The target is a DUF3253 domain-containing protein from Azohydromonas.

Target sequence: MTPDPPPADDVACAIERALLDLLAARDASASVCPSEVARQLWPAAWREHLSDVRAVARVLAVQGRVTVTQRGRVLDPQAPWRGALRLALGGRDNRVA

Starting nanobody, numbered sequentially along the chain: QVQLVESGGGLVQAGDSLRLSCAASGRTFSRLGMAWFRQAPGKEREFVAAINPSGGSTYYADSVRGRFTISKDNAKNTVNLRMNSLKSEDTAIYYCAATFGFNDYGVSNPLAYLYWGQGTQVTVSS

Co-folded model of the target and the binder:
Amino acid sequence: MTPDPPPADDVACAIERALLDLLAARDASASVCPSEVARQLWPAAWREHLSDVRAVARVLAVQGRVTVTQRGRVLDPQAPWRGALRLALGGRDNRVA
Amino acid sequence: QVQLVESGGGLVQAGDSLRLSCAASGRTFSRLGMAWFRQAPGKEREFVAAINPSGGSTYYADSVRGRFTISKDNAKNTVNLRMNSLKSEDTAIYYCAATFGFNDYGVSNPLAYLYWGQGTQVTVSS
């Protein structure tokens, strides 16, 4: 089992921006799934980028900027994630201080 | 793909100084936070130092504070670690790491870093 390579840095930055923008445009309690982010950036190839979105989401979760849930439970960013996920804003904003 | 390549490791004596360098090939280097981690044999990977994307904020593990200095050169796409007053306890493989976005909450957690170099060995003999 070979882990997927990380996305290129410009791809990772685009995912970060798209995810945070989608969440900011919604009510505070709203969530999105990884496919919503991928479909916005790559409508014709979104399945190929789901692992990229998950990799970015894990980094943001470790930074406290995103909360990852599954069936109402907050997932540990250090544990493996399996199945459908929901992404919501975390309590920390990474705006430059 | 971001590639990080460390250099500057070697064998030195306690009390010596070394300067590690990490060259990055990504397209958005100036937007990346950078860090150094290290791993001694039989131990878990340990945070050493980090620097925010602009280079204005730095973070250090207590064990290296005052002895090590991290700096970032966005024009040259490099991050450096100047290591002074080296001790045998500093012996390890040193890894350069990078991530998009950056905050102090996750700064010492290896999972906050998406890109990793292959490491450079530093050996400090007494």

All structures and binding effects described here are computed predictions, and none has been measured.

The first design carries G106K in the nanobody's CDR3 and ranks far worse than the start. Like the glycine, the lysine only grazes target V62, while neighbouring binder Y105 loses its packing against target R92. The loop may need glycine's flexibility, or a positive charge may be unwelcome near that arginine. The starting sequence remains the current lead.

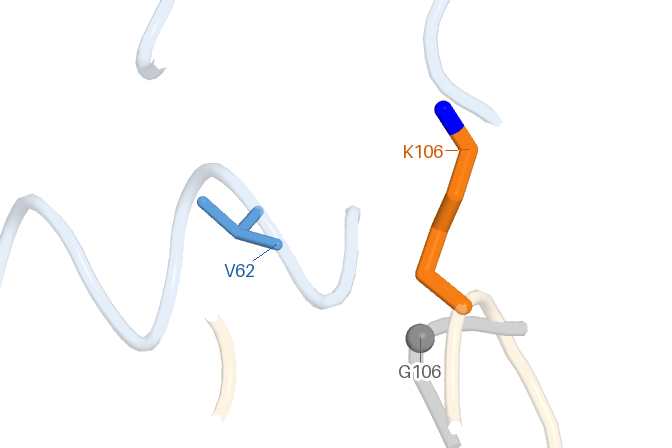
G106K near target V62, with the old side chain in gray, the new one in orange and target residues in blue. Each close-up shows one of several predicted models, with close polar atoms joined by dashes; the text goes by what most predictions agree on, which may be fewer bonds.

F100Y, also in CDR3, is predicted to be severely damaging. The phenylalanine lies between two target helices, against A12 and E16 on one and V56, V59 and L60 on the other. Tyrosine leaves the second helix, settling on target D9, A12 and C13 and hydrogen bonding to the D9 backbone. Its added hydroxyl probably fits poorly in this largely nonpolar site.

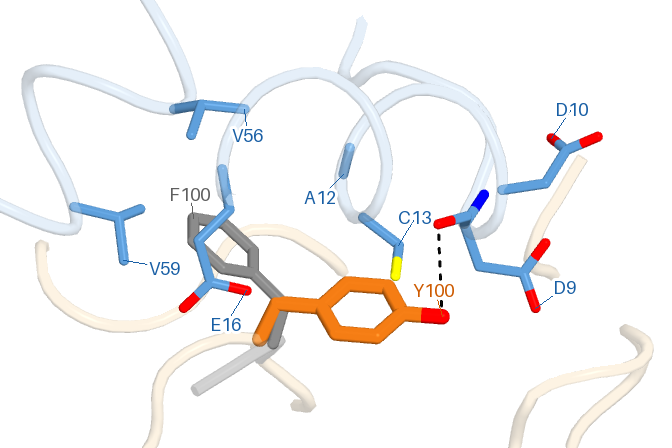
F100Y with target D9, D10, A12, C13, E16, V56 and V59.

With the CDR3 pair G101V and Y115M, computed binding goes down sharply. Valine adds packing on target A12, E16 and V59, which glycine lacked. Methionine keeps the tyrosine's contact with target P6 but loses its hydrogen bonds to the P7 and D9 backbone, and binder V2, R27 and T28 lose contacts with D9. That loosening may outweigh the new packing, although the mutations cannot be judged separately.

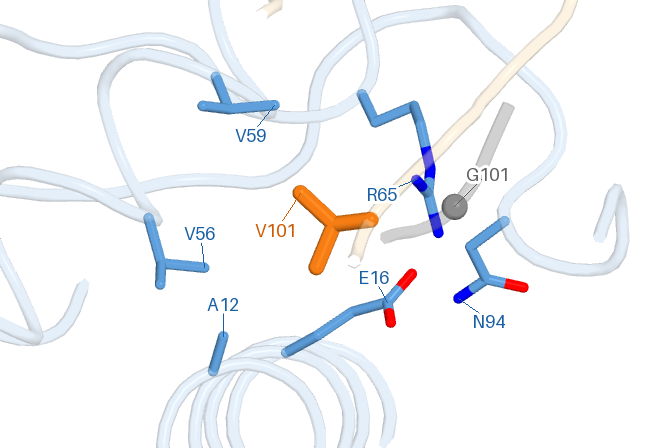
G101V with target A12, E16, V56, V59, R65 and N94.

Y105D makes the nanobody much less likely to bind, by the model. This CDR3 tyrosine rests on target Q63, G64 and R92, where a helix ends and loops begin. Aspartate makes no lasting contact, even with an arginine nearby, so a short charged group seems a poor substitute for a broad ring.

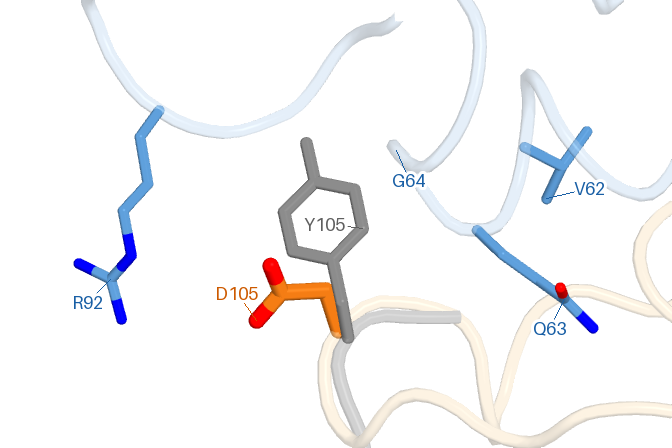
Y105D with target V62, Q63, G64 and R92.

Y105F is predicted to be tolerated, with little change in rank. Phenylalanine covers the same target residues, Q63, G64 and R92, suggesting that the ring matters and the hydroxyl is dispensable. The current lead keeps its tyrosine.

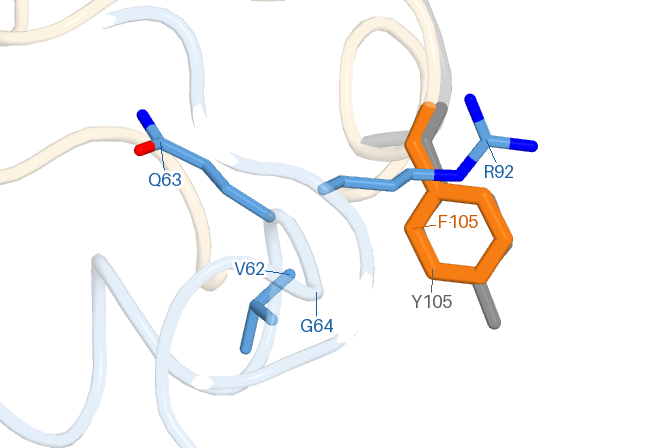
Y105F with target V62, Q63, G64 and R92.

In CDR1, R31S leaves computed binding about level. The arginine packs on target C13 but also sits near the like charge of target R17, whereas serine has no persistent contact. Lost packing and relieved repulsion may cancel, or both may be minor. The mutation is not kept.

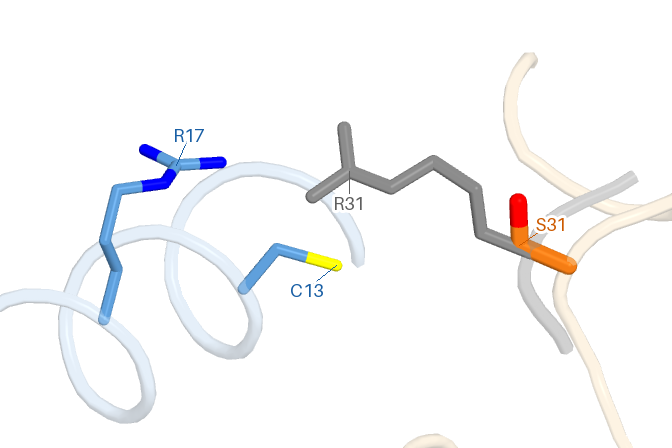
R31S with target C13 and R17.

Combining F100Y with N109S in CDR3 gives a design that ranks far worse. Of the phenylalanine's packing partners, tyrosine retains only target A12, and serine merely brushes target V62, on which the asparagine rested. Binder R27 and T28 also lose their backbone hydrogen bonds to target D9. Since F100Y fares as badly alone, the serine need not be responsible.

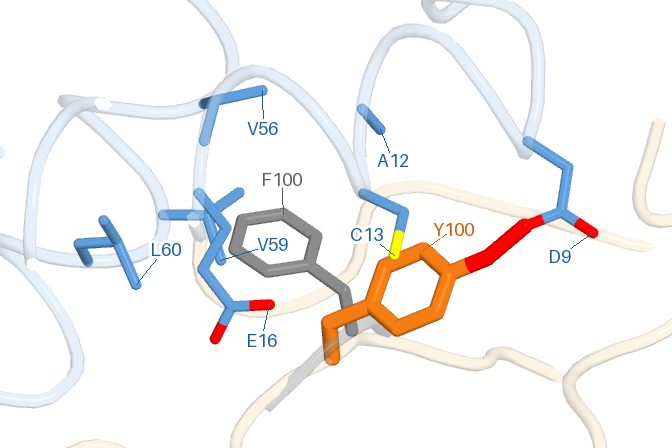
F100Y with target D9, A12, C13, E16, V56, V59 and L60.

The CDR1 mutation T28G ranks about the same as the current lead. Threonine hydrogen bonds to target D9 and packs on D9 and D10; glycine gives this up, and binder R27 loses its bond to D9 too. A new hydrogen bond from binder N52 to the backbone of target A97 may compensate, or these CDR1 contacts may contribute little. T28 stays.

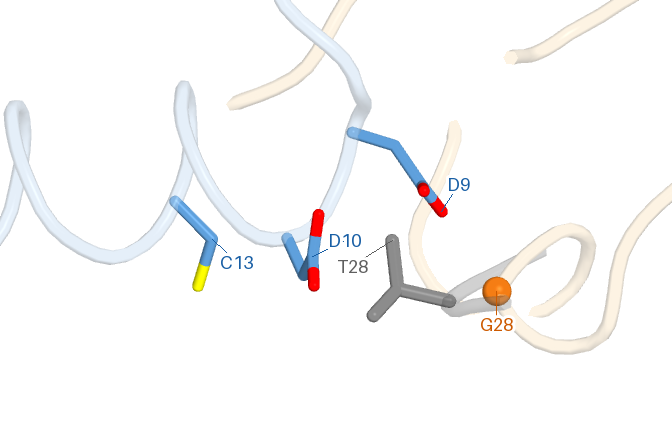
T28G with target D9, D10 and C13.

G26R, in the same loop, is predicted to be tolerated but brings no gain. Arginine forms a salt bridge with target D9, which glycine hardly reached, while binder R27 and T28 lose their backbone bonds to that residue. One way of holding the aspartate appears to replace another, and the current lead is unchanged.

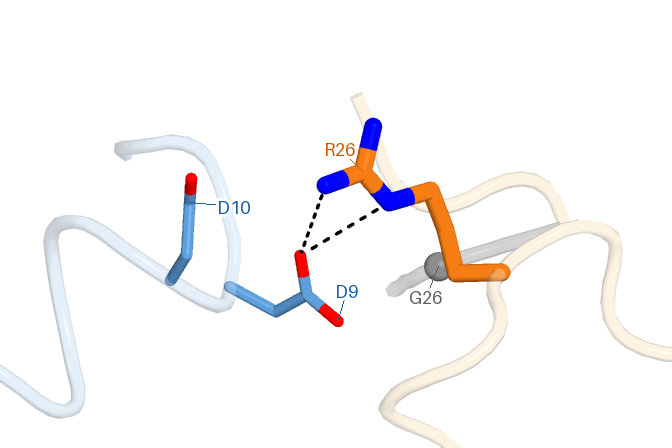
G26R with target D9 and D10.

Computed binding goes up with Y115W. Like the tyrosine, tryptophan packs on target P6 and D9 and hydrogen bonds to the P7 backbone. It gives up the bond to the D9 backbone but reaches target A12. The larger ring plausibly covers more of the corner where the target's N-terminal loop meets its helix, while still offering a hydrogen bond donor. This design becomes the current lead.

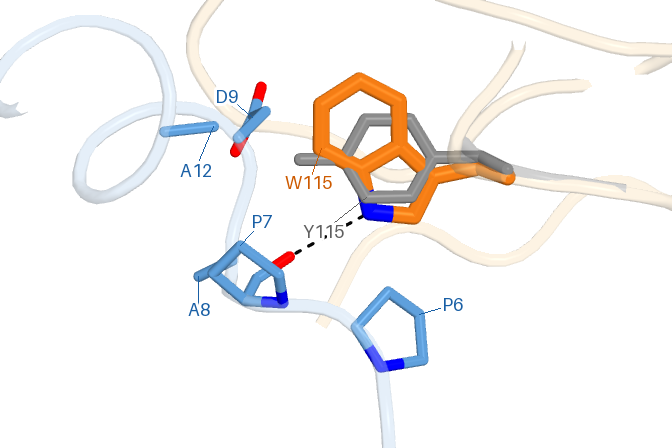
Y115W with target P6, P7, A8, D9 and A12.

Added to the W115 design, Y105F makes no appreciable difference to computed binding. Either ring lies on target Q63, G64 and R92, and the mutation is not carried forward.

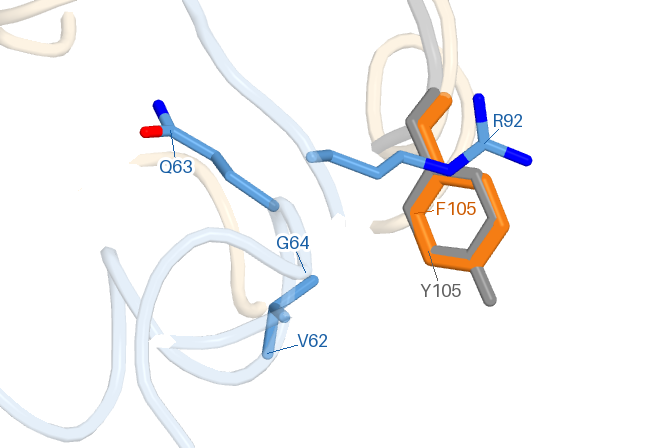
Y105F with target V62, Q63, G64 and R92.

F100V together with N109S is about as likely to bind as the current lead, by the model. Valine packs on target A12, C13 and E16 and keeps the backbone hydrogen bond to Q63, but no longer reaches V56, V59 or L60. Serine again has little contact with target V62. In this background, neither an aromatic ring at binder position 100 nor asparagine at 109 seems essential. The current lead stands.

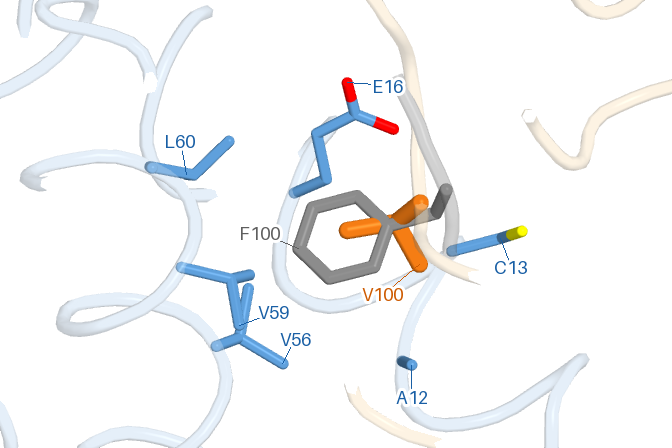
F100V with target A12, C13, E16, V56, V59 and L60.

The CDR3 mutations F102Y and D104R are together predicted to be highly damaging. Binder D104 forms a salt bridge with target R92, whereas arginine finds no stable partner, and binder Y105 comes away from target G64 and R92. Residue 102 moves from the fringe of target Q63 to P6, suggesting a shifted pose. Repulsion between the arginines is a plausible cause, but neither mutation is tested alone.

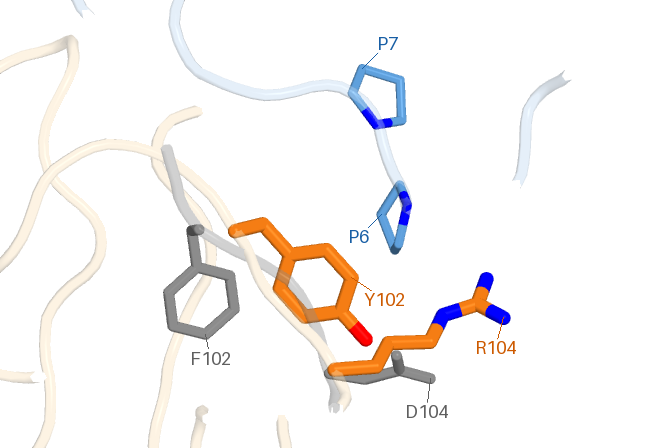
F102Y and D104R with target P6 and P7, the old binder laid onto the new pose.

The design with T28Q and F100L ranks better and becomes the current lead. Glutamine loses the threonine's side-chain hydrogen bond to target D9 but extends its packing to C13. Leucine trades target V59 and L60 for C13, retains A12, E16 and V56, and hydrogen bonds through its backbone to R65 as well as Q63. Binder T99 gains a hydrogen bond to target Q63, and binder Y105 now packs on target V62. A flexible nonpolar side chain may let CDR3 seat more closely, though the credit belongs to the pair.

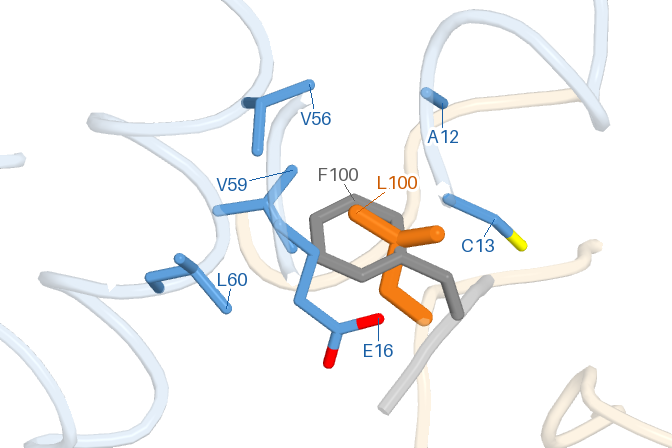
F100L with target A12, C13, E16, V56, V59 and L60.

On this background, Y105F again ranks about level. Phenylalanine reproduces the tyrosine's packing on target V62, Q63, G64 and R92, and the current lead retains Y105.

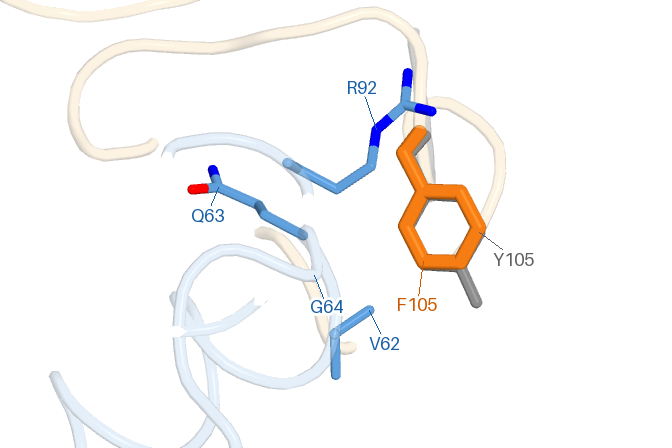
Y105F with target V62, Q63, G64 and R92.

Computed binding goes down steeply with G101L and A112I in CDR3. In the current lead, the glycine skims target E16, R65 and N94, and the alanine packs on target V62. The mutant cannot be placed reliably on the target, so its contacts offer no explanation. Crowding at either small residue is possible.

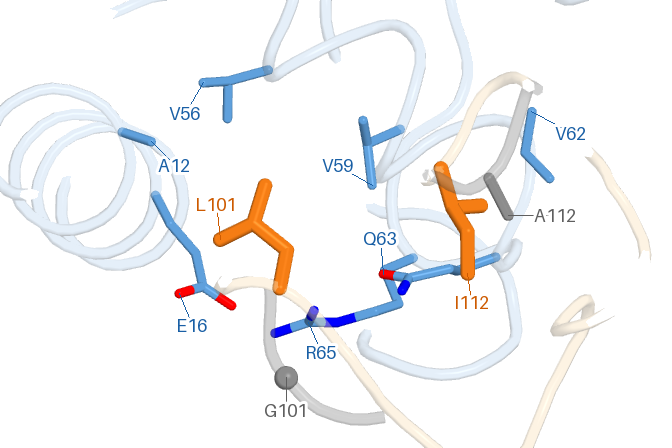
G101L and A112I with target A12, E16, V56, V59, V62, Q63 and R65.

The best design overall carries T28Q, F100L and Y115W. It ranks far better than the start, and its interface is predicted with confidence.

Final sequence: QVQLVESGGGLVQAGDSLRLSCAASGRQFSRLGMAWFRQAPGKEREFVAAINPSGGSTYYADSVRGRFTISKDNAKNTVNLRMNSLKSEDTAIYYCAATLGFNDYGVSNPLAYLWWGQGTQVTVSS

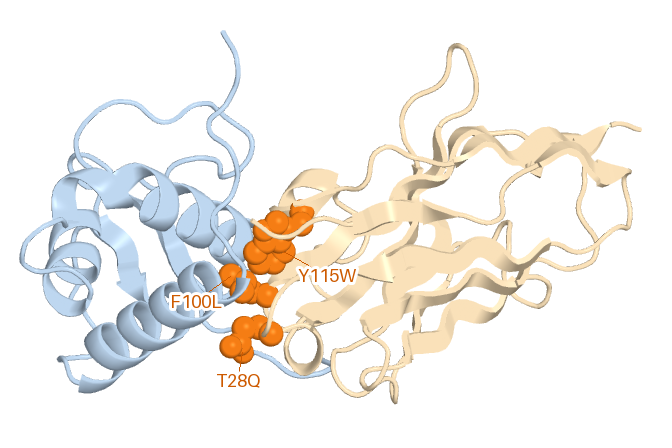
The final complex, with the target in pale blue, the binder in pale orange and side chains that differ from the start as orange spheres.

The predictions favor an interface carried mainly by binder positions 100, 105 and 115 in CDR3. Position 100 suits a nonpolar side chain against target A12, C13 and E16, with its backbone bonded to Q63; leucine appears in the best design, while tyrosine is disfavored. Position 105 needs a ring, tyrosine or phenylalanine, over target Q63, G64 and R92, and aspartate should be avoided. At 115, tryptophan is preferred, packing on target P6, D9 and A12 and bonding to the P7 backbone.

CDR1, beside target D9 and C13, is predicted to be more forgiving at positions 26, 28 and 31. The predictions favor keeping binder G106 over lysine and, less certainly because these were changed only in pairs, keeping G101 and A112 small and avoiding a positive charge at 104, near target R92.